Student: The target is a DUF6841 domain-containing protein from Curtobacterium.

Target sequence: MHDISHTTRPTAELTEWFFDDYLPAWTGAALRDDPAFIGAYWASPLWVGDDHGAATLMPDDNAVRQWAAGTFARLRDSGYARTEVLDRRVVAHTTNGGTVEVLWSRVRHDGTEIERLAVHFTVMRTQAGIRAVAIQALGTDASTL

Starting minibinder sequence: MSEEEREQKIAIVESTKIQIKRLLAFYERWKAKGKLTPKQKESMASQFASAYEILRENLEELP

This is the structural model for those sequences.
């Protein structure tokens, strides 16, 4: 039988980091077109993947920043206003890392949907703080994970 | 190679093993739900191939 207090505390920390810190900060950075800001939240090297056929390993800070910049530019060109979280699943695997799965919709100012993604984040505690170290996104029509 | 280089390659290997396992788990869940298009399957296959190549290269360079 798992110790629920041990499991609950690290999961709460990852949930708070992701949804109360990272996601609002990412949204702000995207609206400002400020990809350098993402370095407080994404590590390098960073594993990335999406269904657009992007490179799988971003080996350094410059590559990570270029990946973020490309994403921000595409979303701004599409009229991005905000991200709406539709479902979530957070699991701490250790005190130092875990998984955040999220189903979200990126929407325009008028509420129309740009894209809907099921996204899997691998998150780890580094010397600099909590960082995403791998991100896998998948376009979907689903309403739940 | 230096001890720092060796430790970095070990870290990359372990991170890449974790990534492969989690990518597979995510793919299988969405495939089982019938929610993957042919383009998505192709993209995921490419990502597995790239992760495997990174793993292979770093394992071969370890003493």
């Amino acid at each position: 039988m798992h110790d629920i207090s041990h499991t609950t505390r690290p999961t709460a920390e990852l949930t708070e980091w992701f949804f109360d810190d990272y996601l609002p900060a990412w949204t702000g950075a995207a609206l400002r077109d400020d990809p350098a800001f993402i370095g407080a939240y994404w590590a390098s090297p960073l594993w990335v993947g999406d269904d657009h056929g992007a490179a799988t390993l971003m080996p350094d800070d410059n590559a990570v920043r270029q990946w973020a910049a490309g994403t921000f530019a595409r979303l701004r060109d599409s009229g991005y206003a905000r991200t709406e979280v539709l479902d979530r699943r957070v699991v701490a695997h250790t005190t130092n890392g875990g998984t955040v799965e999220v189903l979200w919709s990126r929407v325009r100012h008028d509420g129309t949907e740009i894209e809907r993604l099921a996204v899997h984040f691998t998150v780890m505690r580094t010397q600099a703080g909590i960082r995403a170290v791998a991100i896998q996104a998948l376009g979907t029509d689903a309403s739940t994970l | 190679m230096s001890e720092e280089e060796r430790e970095q390659k070990i870290a990359i290997v372990e991170s890449t093993k974790i990534q492969i396992k989690r990518l597979l788990a995510f793919y299988e869940r969405w495939k089982a739900k019938g929610k993957l298009t042919p383009k998505q399957k192709e993209s995921m296959a490419s990502q597995f191939a790239s992760a495997y190549e990174i793993l292979r290269e770093n394992l071969e360079e370890l003493p």

Tutor: Every structure and binding effect we discuss is predicted, not measured.

Student: In the binder's first helix, Gln19 rests on target Trp47, and Phe26 on target Ala118, His120, Gln136 and Leu138. Is Gln19Met with Phe26Val deleterious to binding?

Tutor: Yes, it is predicted to be deleterious, with no reliable bound structure. Valine probably cannot fill the ring's space, though either mutation could be responsible. The starting design remains the current lead.

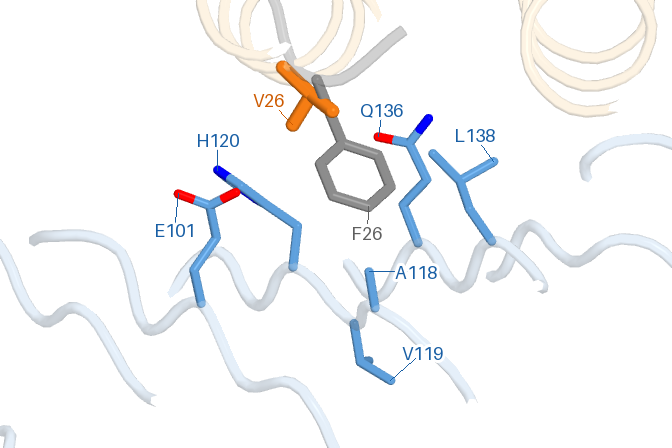
Phe26Val, old side chain gray and new orange, with target residues including Ala118, His120, Gln136 and Leu138 in blue. Only one of the repeated predictions is pictured each time, with dashes for its possible hydrogen bonds; the text follows the consensus of the predictions, so the two can differ.

Student: Thr16, in the same helix, lies against target Trp47. Is the Thr16Met candidate a stronger binder than the current lead?

Tutor: No, it is modelled as weaker, and its placement is uncertain. Methionine may be too long for the space beside that tryptophan.

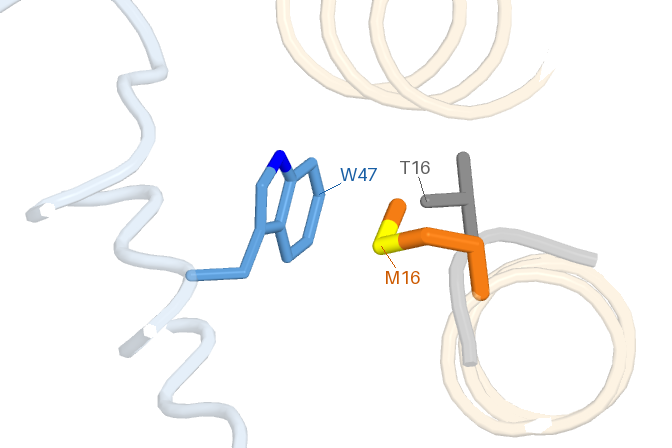
Thr16Met beside target Trp47.

Student: Binder Arg29 forms a salt bridge with target Glu101, near the like-charged target Arg89. Gln47, in the second helix, hydrogen-bonds to the backbone of target Asp50. Does Arg29Ala with Gln47His weaken the binder?

Tutor: Yes, weaker binding is expected, and no dependable complex emerges. Losing the salt bridge could explain it, but the two mutations are not separated here.

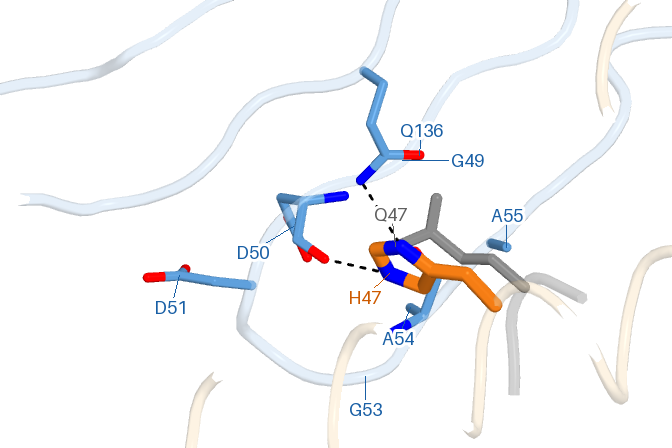
Gln47His near target Asp50, Asp51 and Gln136.

Student: Lys35, in the binder's loop, only grazes target Ala142. Should Lys35Ile together with Gln47His bind worse than the current lead?

Tutor: No, it is predicted to bind about the same, although its bound position is doubtful. That tentatively points to Arg29Ala as the previous candidate's problem. Neither mutation is kept.

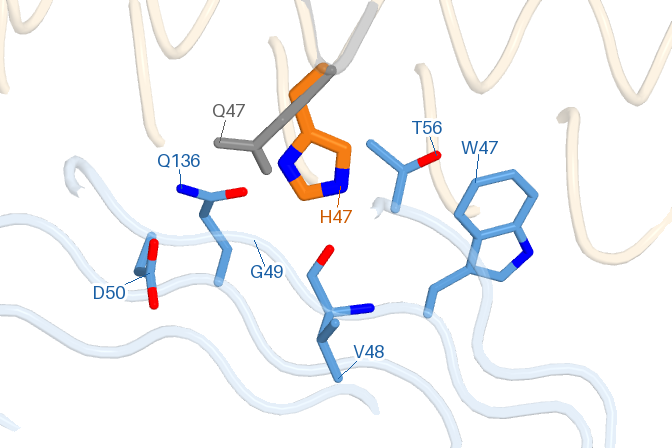
Gln47His laid onto the earlier design's pose, near target Trp47, Asp50 and Gln136.

Student: Does Lys35Ile alone lose or gain affinity?

Tutor: Neither, by prediction, so the lead stands. Isoleucine just brushes target Thr140 and Ala142, probably burying too little surface to matter.

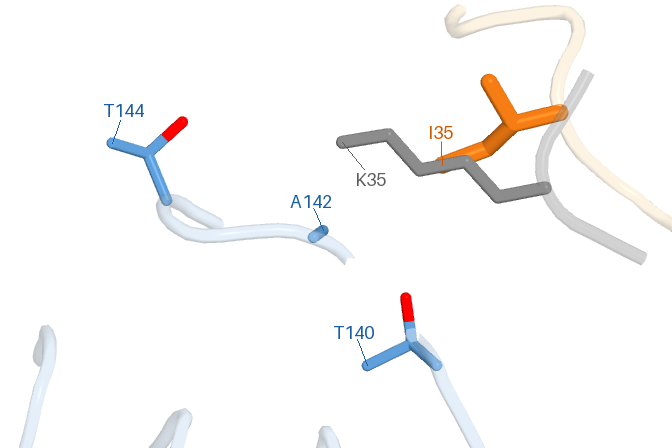
Lys35Ile with target Thr140, Ala142 and Thr144.

Student: Trp30, in the first helix, covers target Ala118, Leu138, Thr140, Ala142 and Leu145. Met44, in the second, scarcely reaches target Gln136. Is Trp30Val with Met44Tyr deleterious?

Tutor: Yes, the pair is computed to be deleterious and has no trustworthy placement. Removing a broad ring from a largely nonpolar patch is a plausible cause, though the tyrosine may contribute.

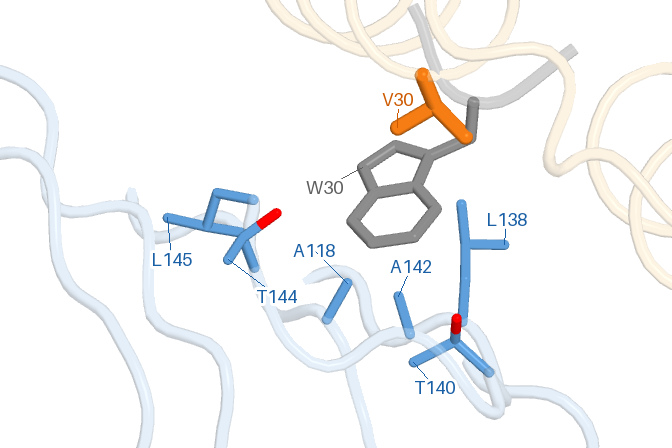
Trp30Val facing target Ala118, Leu138 and Leu145.

Student: Leu36, in the binder's loop, leans on target Leu138. Is Leu36Phe a stronger binder than the current lead?

Tutor: No, it is predicted to be weaker. Its contacts are uncertain, but a rigid ring may crowd a spot that accommodates leucine.

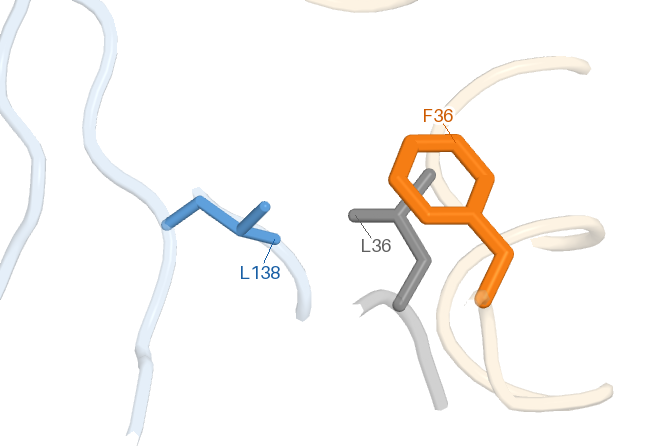
Leu36Phe beside target Leu138.

Student: Back at binder Trp30 and its broad patch, does Trp30Tyr weaken binding?

Tutor: It is modelled as equivalent, and is not carried forward. Tyrosine keeps only the contact with target Leu138, which binder Leu36 loses, while binder Ser50 settles against target Trp47. An aromatic ring may suffice here, perhaps with a shift in how the binder sits.

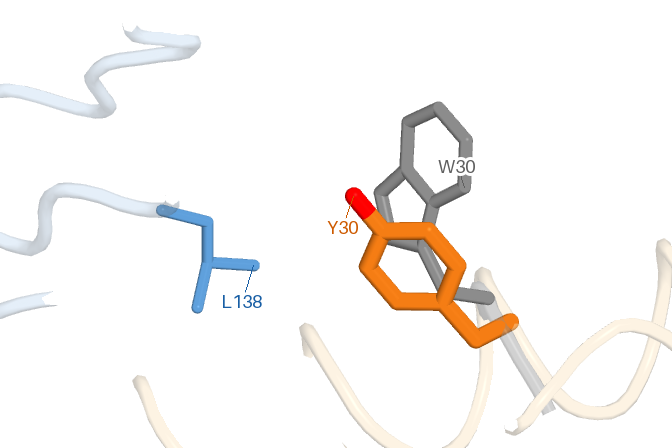
Trp30Tyr beside target Leu138, with the old binder laid onto the new pose.

Student: Ser46, in the second helix, has no consistent contact with the target. Should Ser46His bind worse than the current lead?

Tutor: Yes, it is expected to bind worse, with no clear bound arrangement. The contacts do not explain why.

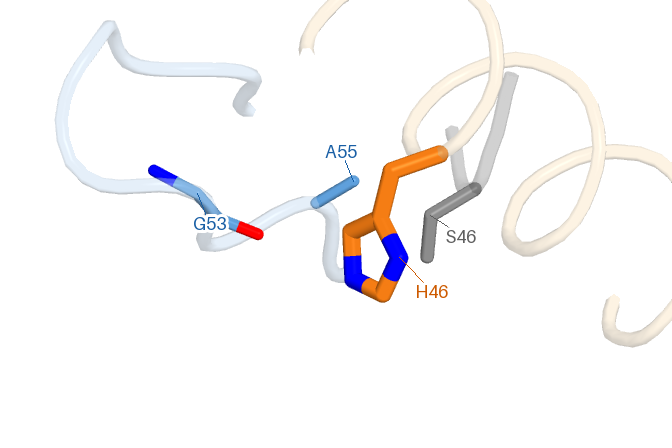
Ser46His near target Gly53 and Ala55.

Student: Binder Arg29 pairs with target Glu101, and binder Leu36 meets target Leu138. Does Arg29Tyr with Leu36Lys lose or gain affinity?

Tutor: It loses predicted affinity, and the complex is poorly defined. One mutation removes a salt bridge and the other brings charge to a nonpolar contact, so either could be costly.

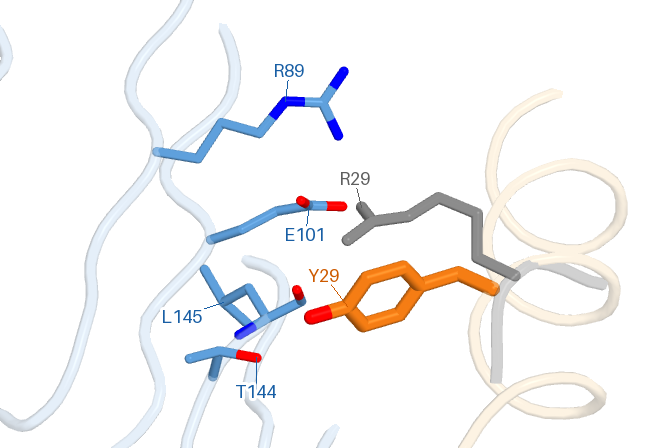
Arg29Tyr laid onto the earlier design's pose, near target Arg89 and Glu101.

Student: Binder Trp30 and Leu36 both touch target Leu138. Is Trp30Val with Leu36Ile deleterious?

Tutor: Yes, deleterious in the prediction, again without a reliable structure. Both candidates carrying Val30 fare worse, which suggests the ring matters, although that mutation never appears alone.

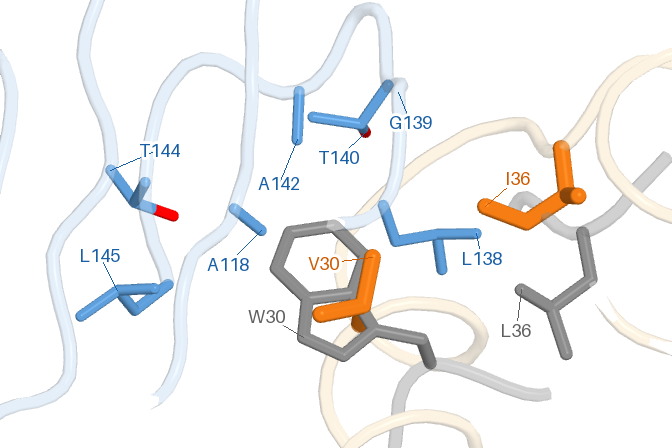
Trp30Val and Leu36Ile around target Leu138, with Ala118 and Leu145.

Student: Leu23, in the first helix, sits against target Gln136. Is Leu23Ser, combined with Trp30His at the nonpolar patch, stronger than the current lead?

Tutor: No, it is computed to be weaker, and its position is unresolved. Both replacements are smaller and more polar, so lost hydrophobic packing is a reasonable guess.

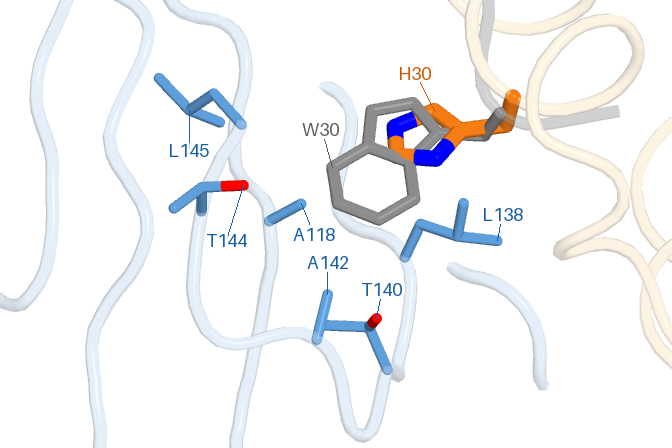
Trp30His facing target Ala118, Leu138 and Leu145.

Student: Binder Lys35 skims target Ala142, and Ser50, in the second helix, skims target Trp47. Does Lys35Gly with Ser50Gln make a weaker binder?

Tutor: Not weaker, just equivalent by prediction, so the lead is unchanged. Gly35 makes no lasting contact, while Gln50 hydrogen-bonds to the backbone of target Ala55. That bond may do little more than replace one with water.

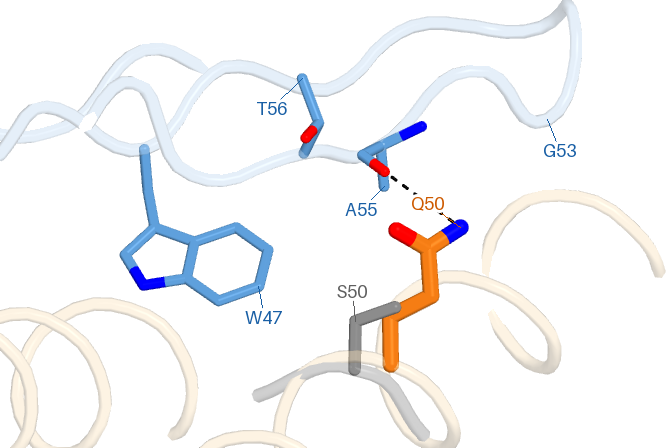
Ser50Gln near target Trp47 and Ala55.

Student: Binder Phe26 lies across the target strands around His120 and Leu138, and binder Arg29 has its salt bridge. Should Phe26Glu with Arg29Tyr bind worse?

Tutor: Yes, it is expected to bind worse than the current lead, and cannot be placed with confidence. Glutamate probably suits the ring's site poorly, but the missing salt bridge could also matter.

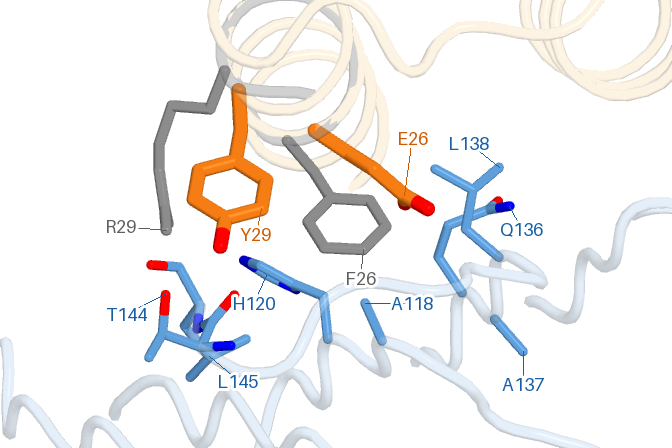
Phe26Glu and Arg29Tyr laid onto the earlier design's pose, near target His120, Leu138 and Leu145.

Student: Binder Gln19 touches target Trp47, while Ile54, in the second helix, touches target Trp47 and Leu57. Does Gln19Phe with Ile54Val lose or gain affinity?

Tutor: It gains a great deal of predicted affinity and becomes the current lead. Phe19 lies against target Trp47 and Ala55, and Val54 keeps Trp47 but gives up Leu57. Binder Ser46 also gains a hydrogen bond to the backbone of target Ala54. Aromatic packing against the tryptophan is an attractive explanation, but the credit belongs to the pair.

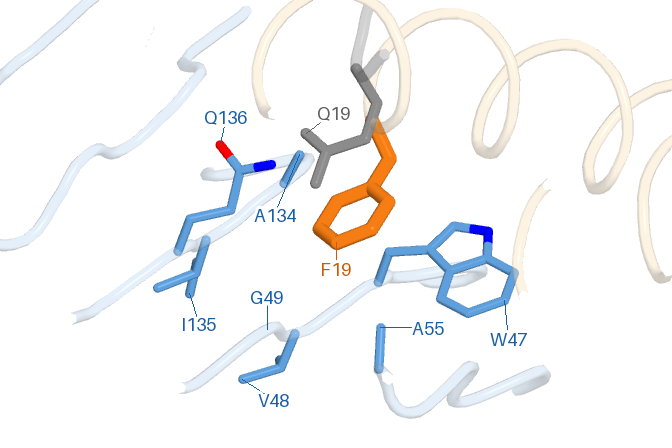
Gln19Phe among target Trp47, Ala55, Ala134 and Gln136.

Student: In this lead, first-helix Ser15 rests on target Pro45, and binder Ser50 lightly touches target Trp47, Ala54 and Ala55. Is Ser15Asn with Ser50Asp deleterious?

Tutor: Yes, it is modelled as deleterious and is dropped. Asn15 stays on target Pro45 and hydrogen-bonds to the target backbone at Pro45 and Val133, while Asp50 makes only glancing contacts. Binder Arg22 gains packing with target Thr122 and binder Lys33 a bond to the backbone of target Thr144, but Ser46 loses its bond. Stripping water from the new polar groups may cost more than the added contacts repay.

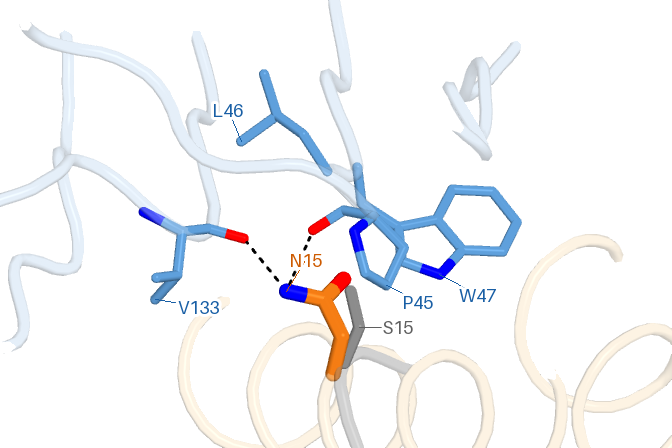
Ser15Asn near target Pro45, Trp47 and Val133.

Student: At that same serine against target Pro45, is Ser15Val stronger than the current lead?

Tutor: Yes, it is predicted to be stronger, and it takes over as lead. Val15 contacts target Pro45 and Val133, nonpolar neighbours that probably favor its methyl groups over a hydroxyl. Binder Ile18, Phe19 and Ser43 also reach target Met124, Ala134 and Gly53, respectively. The Ser46 bond disappears here too, so it seems dispensable.

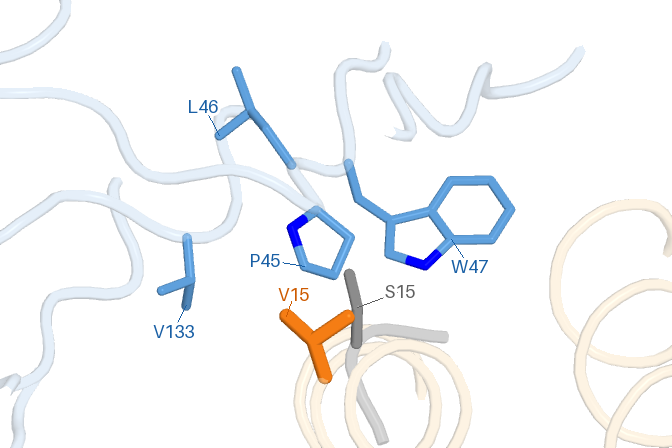
Ser15Val near target Pro45, Trp47 and Val133.

Student: Neither Ala25 in the first helix nor Met44 in the second now touches the target consistently. Does Ala25Glu with Met44Phe weaken the binder?

Tutor: No, it is in fact computed to be stronger, and both mutations are kept. Glu25 just brushes target His93, Phe44 grazes target Leu138, and binder Arg22 gains packing against target Thr122. These modest changes do not clearly explain the gain or show which mutation supplies it.

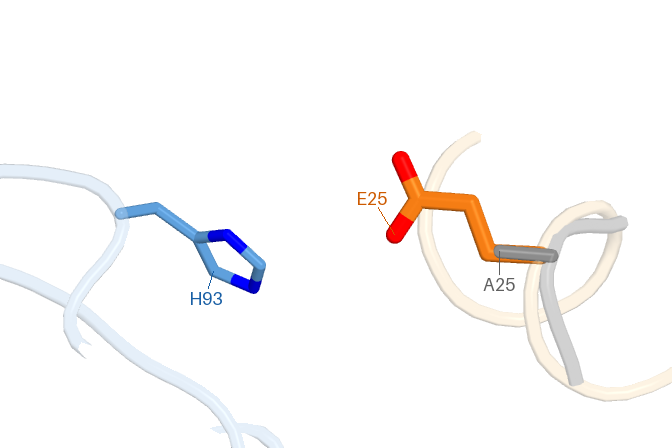
Ala25Glu beside target His93.

Student: Which candidate is best overall?

Tutor: That last one, which is predicted to bind far better than the start and has a confidently modelled interface. It carries Ser15Val, Gln19Phe, Ala25Glu, Met44Phe and Ile54Val.

Final sequence: MSEEEREQKIAIVEVTKIFIKRLLEFYERWKAKGKLTPKQKESFASQFASAYEVLRENLEELP

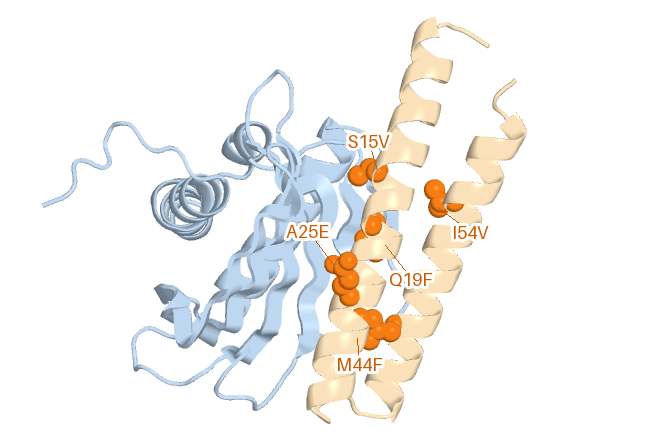
The whole final complex, with the target pale blue, the binder pale orange and the side chains that differ from the start as orange spheres.

Student: What does this target want from a binder?

Tutor: The predictions favor nonpolar cover for two areas. Around target Trp47 and Pro45, they favor a small hydrophobic valine at binder position 15, compact threonine over methionine at 16, and aromatic Phe19 paired with Val54. Around target His120, Gln136 and Leu138, they favor keeping binder Leu23, Phe26 and Leu36, with tryptophan or tyrosine at 30, although much of that evidence comes from paired mutations.

Polar contacts complete the modelled interface: binder Arg22 with target His93, binder Arg29 with target Glu101, and binder Gln40, Ser43 and Gln47 with the target loop around Asp50 and Asp51. Binder Glu25 and Phe44 are favored together, while position 35 appears tolerant.

The predictions argue against small or charged replacements for the ring at 26, valine or histidine at 30, giving up Arg29, phenylalanine at 36 and histidine at 46. Extra hydrogen bonds do not reliably improve predicted binding, and the clearest gain from a single mutation comes with a nonpolar side chain placed among nonpolar neighbours.